# Substitutions in a minibinder against a DOG1 domain-containing protein

The target is a bacterial DOG1 domain-containing protein.

Target sequence: MDGAVVERLRALHPETTASLLATEAEAAASTDPSILQLCHHRLAHMLGGEVSSPATAVDPAKLAALDSWWDSPLFTDAERAHLAFTEQYVLSVGSISDADVDKLLEFGSPRQVYDFVNALFVMDQVQRLEMVARVVL

Starting binder sequence: MTPEEAKKELKELIEKRNKEAQIFQDKVEAVLEIKESATFESEEEKEEFLELIAMGVLEGYAEALKKNIKEGREKFEKLKKES

Computed backbone of the complex, before any changes:
Amino acid sequence: MDGAVVERLRALHPETTASLLATEAEAAASTDPSILQLCHHRLAHMLGGEVSSPATAVDPAKLAALDSWWDSPLFTDAERAHLAFTEQYVLSVGSISDADVDKLLEFGSPRQVYDFVNALFVMDQVQRLEMVARVVL
Amino acid sequence: MTPEEAKKELKELIEKRNKEAQIFQDKVEAVLEIKESATFESEEEKEEFLELIAMGVLEGYAEALKKNIKEGREKFEKLKKES
């Protein structure tokens, strides 16, 4: 989350802000950081925003190719599966199918898939909160 | 846990998150409508009101996120022990 937004939120509600940051960090630490960062960047772009934090775990060439990831040879099958899931999650979470989940299960245990989906949810919601805070606060 | 149990738990998580995201989005849209259309006596009054509403939305949202992380982890640990 952007540092200026964090400081404004901390000034208004220090305990809630601390809890939010701890939750974000816990969720992010539960899953593969490179896949999560790719999916976070794709999600932010689809929402019309940008990721505020530095991309420390992702090849800059992959970030540059992310707008057309489906046509790029840079991405592994695992990365492609998680990116496809992320797009479906953003477009219509209610339309996520058994096949969408099965595809993720090709690359991880049920626990790992659960942790990724939970981390993706937290990233989505933190991204939306940041975008709203920039407008309202 | 079996693959079927995992898919069921993931779909329940996704559906719960979608409902919470919609509630949050509805609150955000209400705040933006007030910002766009409500009448205030001053910019200071407007800023104070918007900050109060934003704080309430943020607090409720952060608590929902923390609760959902905890509940999801506890449910998964319970299913793991049963398998």

All structures and binding effects described here are model predictions, and experiments might show otherwise.

## E9A

The first candidate substitutes alanine for Glu9 in binder helix 1, which only grazes target Tyr114. Relative to the starting design, predicted affinity is maintained. Ala9 makes no lasting contact, suggesting that the glutamate contributes little. The starting design remains the parent sequence, the best design so far, from which the next candidate is made.

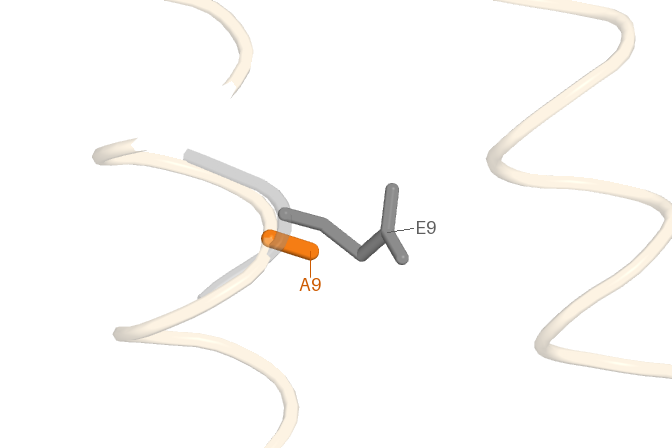
E9A has no target residue near enough to draw; close-ups show the old side chain in gray, the new in orange and target residues in blue. Dashes in these pictures mark polar contacts in a single prediction; only those that persist from model to model count as bonds in the text.

## L58R

Leu58, in binder helix 2, rests against target Leu9 and Leu129. When arginine takes its place, predicted affinity falls. No reliable binding arrangement emerges, but a likely cause is the cost of burying a charge among hydrophobic side chains. The parent sequence is kept.

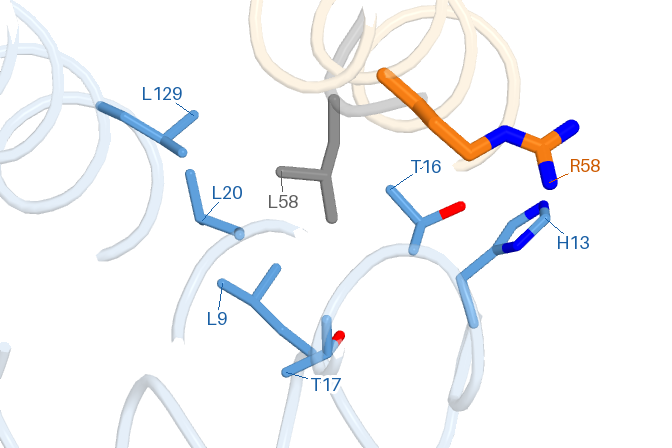
L58R, superimposed on the parent's pose, near target Leu9, Thr16 and Leu129.

## E59K and F76V

In helix 2, binder Glu59 hydrogen-bonds to target His13, and binder Phe76 lies against target Arg111. With the parent sequence as the baseline, E59K with F76V lowers predicted affinity, and the pair is discarded. This candidate cannot be placed on the target with confidence. Either reversing the charge beside the histidine or removing the broad aromatic surface could be responsible.

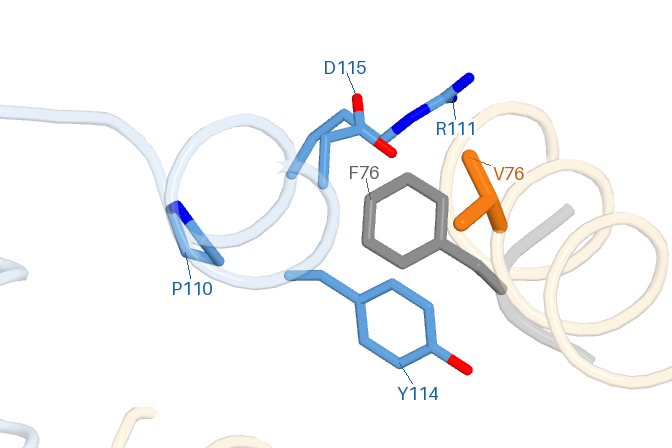
F76V, superimposed on the parent's pose, near target Pro110, Arg111 and Tyr114.

## K35Y and E77D

Binder Lys35, in helix 1, hydrogen-bonds to the backbone of target Val135, while binder Glu77, in helix 2, forms a salt bridge with target Arg111. Should the binder carry K35Y and E77D, its affinity is expected to rise sharply.

Tyr35 keeps the hydrogen bond and lays its ring against target Val135 and Val136, and Asp77 preserves the salt bridge. The binder also shifts, bringing its Lys7 and Leu10 onto target Leu105 while losing salt bridges to target Asp98 and Asp102. Covering the valines plausibly helps, although neither substitution is tested alone. Both enter the parent sequence.

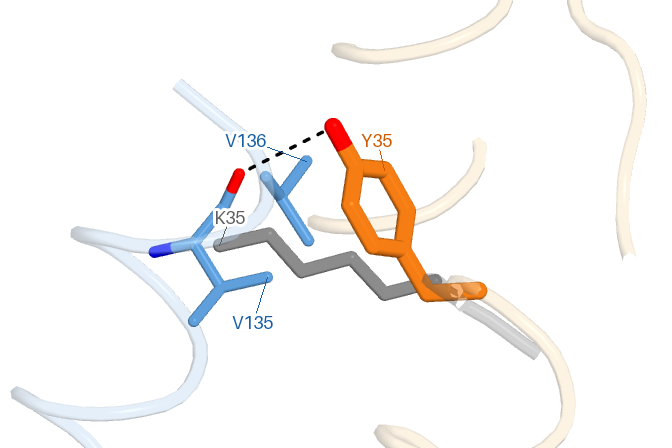
K35Y beside target Val135 and Val136, with the previous binder superimposed on the new pose.

## A54M and K80E

Neither Ala54 nor Lys80, both in binder helix 2, touches the target consistently in the parent sequence. Following A54M and K80E, predicted affinity increases. Met54 reaches target Val132, Ala133, Val136 and Leu137, and Glu80 lightly brushes target Arg111. The methionine may fill hydrophobic space that alanine leaves empty, and the glutamate may suit the nearby positive charge. Their contributions cannot be separated, and both are carried forward.

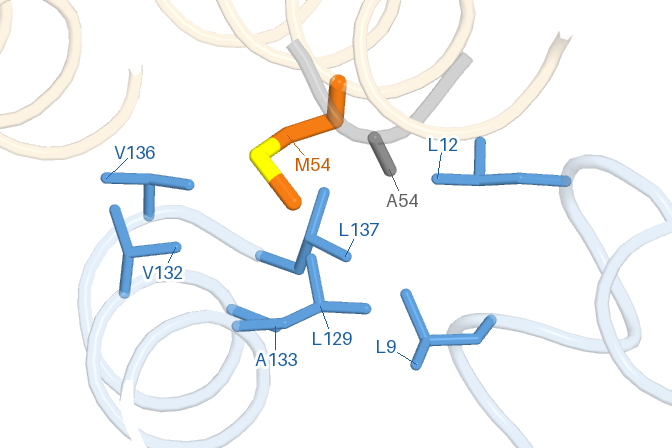
A54M among target Val132, Ala133, Val136 and Leu137.

## L10Y and Q25V

In helix 1, binder Leu10 nestles among target Val101, Leu105, Pro110, Val113 and Tyr114. Binder Gln25 hydrogen-bonds to target Asp124 and contacts target Arg128. When L10Y and Q25V are introduced, predicted affinity falls steeply.

Tyr10 retains only target Pro110, and Val25 keeps the arginine contact without the hydrogen bond. Tyrosine is probably too bulky and polar for the leucine's pocket, though the lost bond may also matter. Neither substitution is kept.

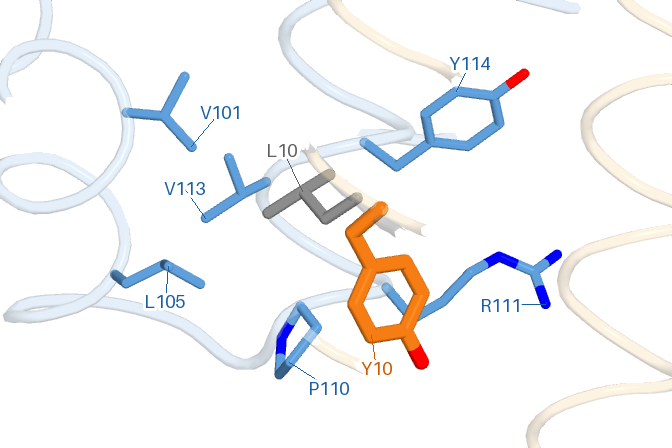
L10Y with target Val101, Leu105, Pro110, Val113 and Tyr114.

## L58V and I69F

In helix 2, binder Leu58 contacts target Leu9, Thr16 and Leu129, and binder Ile69 meets target Asn118. Together, L58V and I69F keep predicted affinity near that of the parent sequence, which is retained.

Val58 loses target Leu9, while Phe69 additionally reaches target Glu26 and Ala27. Position 58 seems to tolerate a smaller hydrophobic residue better than a charged one, although a loss there could be offset at position 69.

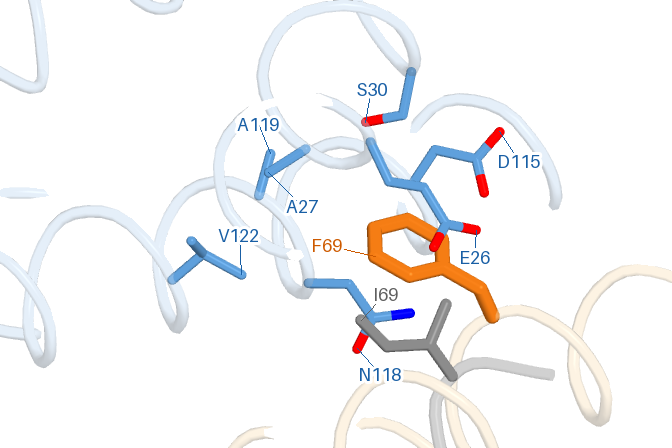
I69F near target Glu26, Ala27 and Asn118.

## A6M and E51Y

Binder Ala6, in helix 1, touches target Pro110, and binder Glu51, in helix 2, lies against target Leu12. Should the binder carry A6M and E51Y, its affinity is predicted to hold steady. Met6 meets the same proline and Tyr51 only skims the leucine, so the added bulk apparently finds nothing to fill. The parent sequence is unchanged.

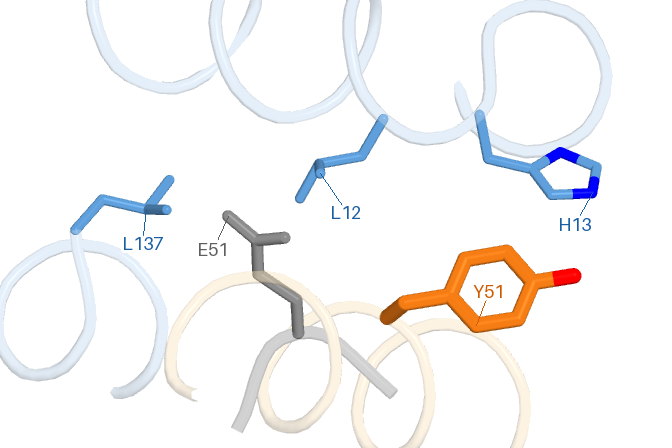
E51Y near target Leu12, His13 and Leu137.

## I14M and R17P

In helix 1, binder Ile14 contacts target Val101 and Val117. Binder Arg17 hydrogen-bonds to target Tyr114 and Asn118 and leans on target Phe121. Following I14M and R17P, predicted affinity decreases greatly, and the parent sequence stands.

Met14 contacts target Phe85 and Val117, while Pro17 keeps the phenylalanine contact but loses the hydrogen bonds. Proline lacks the backbone amide hydrogen that a helix relies on, so distortion of helix 1 is a likely cause, though the methionine may contribute.

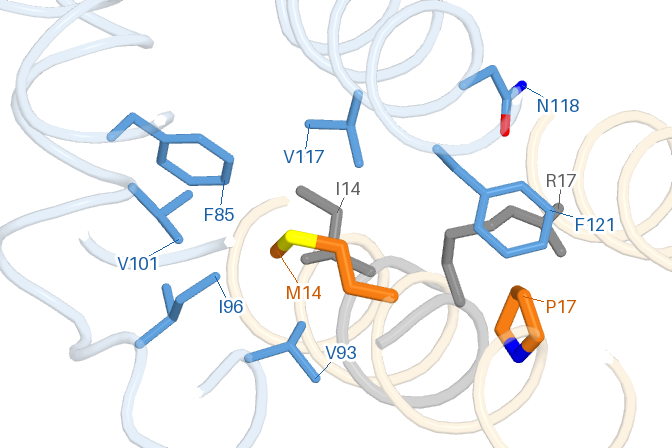
I14M and R17P with target Phe85, Val117, Asn118 and Phe121.

## M55I and R73T

In helix 2, binder Met55 covers target Leu12 and His13. Binder Arg73 forms a salt bridge with target Asp115 but sits near the like charge of target Arg111. Against the parent sequence, M55I with R73T leaves predicted affinity at about baseline.

Ile55 retains the leucine contact, and Thr73 makes a backbone hydrogen bond with target Tyr114. Removing an attraction and a repulsion together may roughly cancel. Neither substitution is adopted.

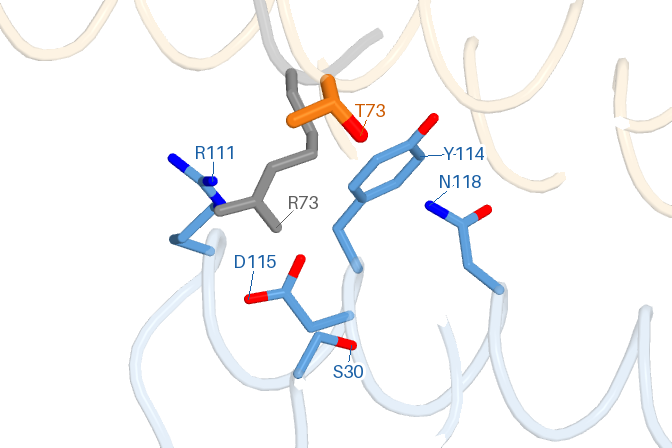
R73T near target Arg111, Tyr114 and Asp115.

## R17Q

This candidate changes only binder Arg17, the hydrogen-bonding partner of target Tyr114 and Asn118 and a neighbor of target Phe121. When glutamine is placed there, predicted affinity rises.

Gln17 hydrogen-bonds to target Tyr89 and Asn118 and stays against the phenylalanine. Elsewhere, binder Lys7 regains its salt bridge with target Asp102. A shorter, neutral side chain probably suits these aromatic surroundings better than arginine does, without straining the helix as proline would. R17Q joins the parent sequence.

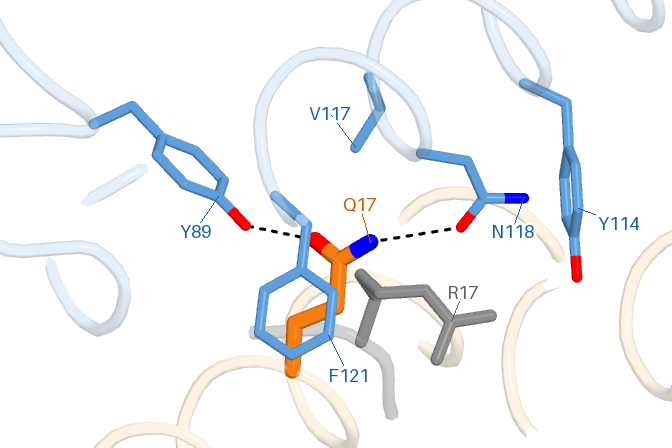
R17Q among target Tyr89, Tyr114, Asn118 and Phe121.

## I69L and G72S

In helix 2, binder Ile69 contacts target Asn118 and Val122, while binder Gly72 scarcely reaches target Tyr114. Should the binder carry I69L and G72S, its affinity is expected to rise.

Leu69 lies against target Glu26, Ala27 and Asn118. Ser72 contacts target Tyr114, forms a backbone hydrogen bond with it, and also hydrogen-bonds to target Asn118. The serine may fill a small polar gap, and both new residues favor a helix more than their predecessors do. The gain belongs to the pair, and both are carried forward.

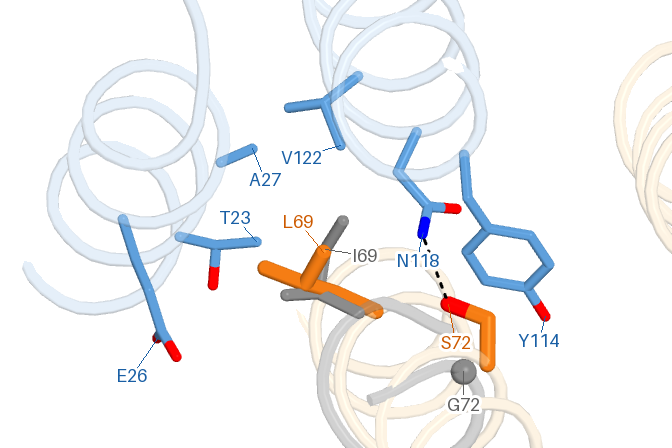
I69L and G72S with target Glu26, Ala27, Tyr114 and Asn118.

## K27I and E47K

Binder Lys27, in helix 1, and Glu47, in helix 2, make no persistent contact with the target. Following K27I and E47K, predicted affinity is maintained. The new residues also stay clear of the target, which probably explains why such different chemistry is tolerated. The parent sequence is retained.

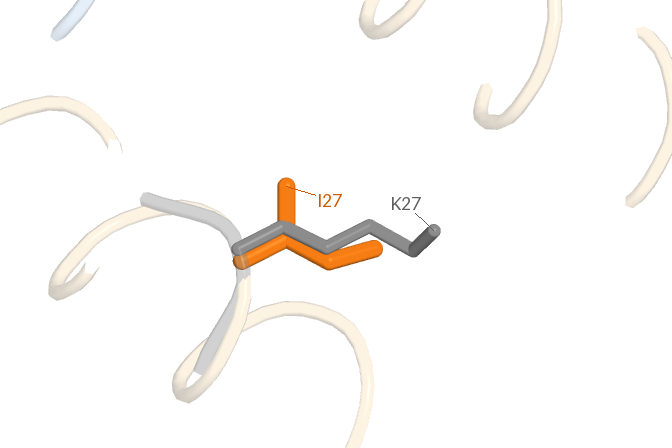
K27I, with no target residue near enough to draw.

## N18Y and K66Y

Binder Asn18, in helix 1, rests on target Val93, and binder Lys66, in helix 2, grazes target Ser19 and Thr23. When both become tyrosine, predicted affinity holds. Tyr18 stays on the valine and Tyr66 only brushes the threonine, so neither ring appears to find a pocket. The substitutions are not kept.

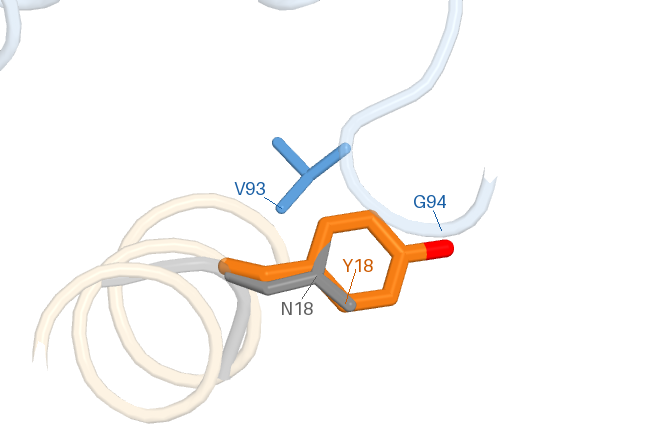
N18Y beside target Val93 and Gly94.

## Q17N and E20Q

In helix 1, binder Gln17 hydrogen-bonds to target Tyr89, Asn118 and the Val117 backbone, and both it and binder Glu20 touch target Phe121. Q17N with E20Q keeps predicted affinity about level with the parent sequence, which stays in place.

Both new residues contact the phenylalanine, but Asn17 lacks the hydrogen bonds. Unless E20Q compensates, glutamine's advantage over arginine may owe more to its size and neutrality than to those bonds.

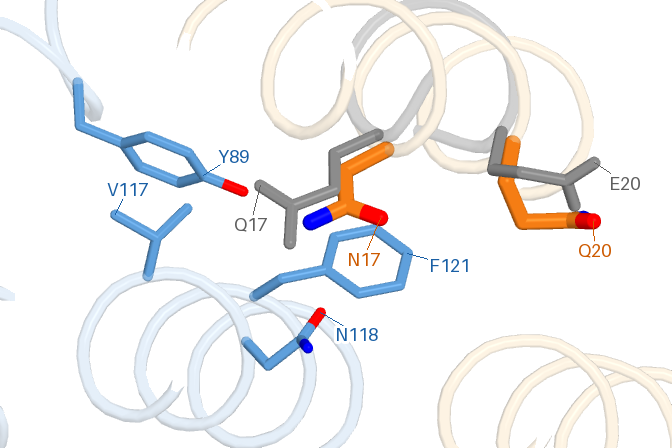
Q17N and E20Q with target Tyr89, Val117, Asn118 and Phe121.

## L65Q and L69F

In helix 2, binder Leu65 sits against target Phe121 and Gln125, and binder Leu69 against target Glu26, Ala27 and Asn118. Should the binder carry L65Q and L69F, its affinity is predicted to fall.

Gln65 trades the leucine's partners for target Val122, Phe69 adds target Thr23 and Val122, and binder Glu59 loses its hold on target His13. Because Phe69 is tolerated alongside L58V, the polar residue at position 65 is the likelier cause, although that earlier comparison is with Ile69 rather than Leu69. The pair is discarded.

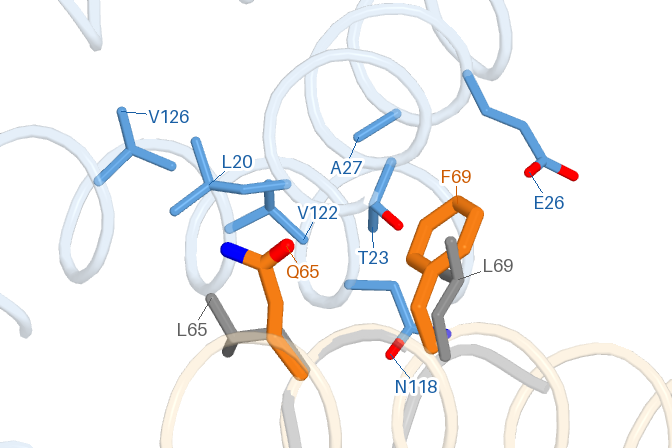
L65Q and L69F near target Thr23, Glu26, Asn118 and Val122.

## The design with R17Q, K35Y, A54M, I69L, G72S, E77D and K80E

The best design overall is the parent sequence established by I69L and G72S. It is predicted to bind far better than the starting design, and its interface is modelled with confidence.

Final binder sequence: MTPEEAKKELKELIEKQNKEAQIFQDKVEAVLEIYESATFESEEEKEEFLELIMMGVLEGYAEALKKNLKESREKFDKLEKES

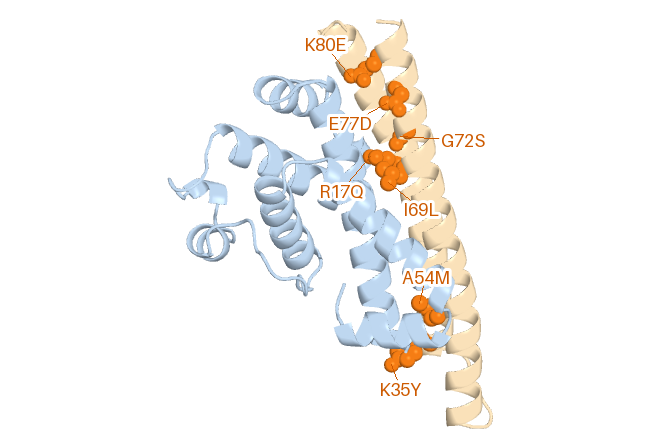
The final complex, with the target in pale blue, the binder in pale orange and side chains that differ from the start as orange spheres.

The predictions favor hydrophobic contacts along both binder helices. Binder Leu10 fits the pocket around target Val101 and Leu105, binder Leu58 meets target Leu9, and binder Leu65 covers target Phe121. Large side chains at binder positions 35 and 54, here tyrosine and methionine, cover the hydrophobic patch around target Val136, though each is tested only within a pair.

Among polar residues, the predictions favor a neutral amide at binder position 17 and, together with Leu69, a small serine at position 72, all near target Asn118. They also support keeping binder Glu59 beside target His13, and binder Phe76 with the acidic Asp77 and Glu80 around target Arg111.

The changes to avoid are a positive charge at binder position 58 and, on the evidence of paired substitutions, proline at 17, tyrosine at 10, a polar residue at 65, and E59K combined with F76V. Extra bulk at binder positions 6, 18, 51 and 66 brings no predicted gain in the combinations tried.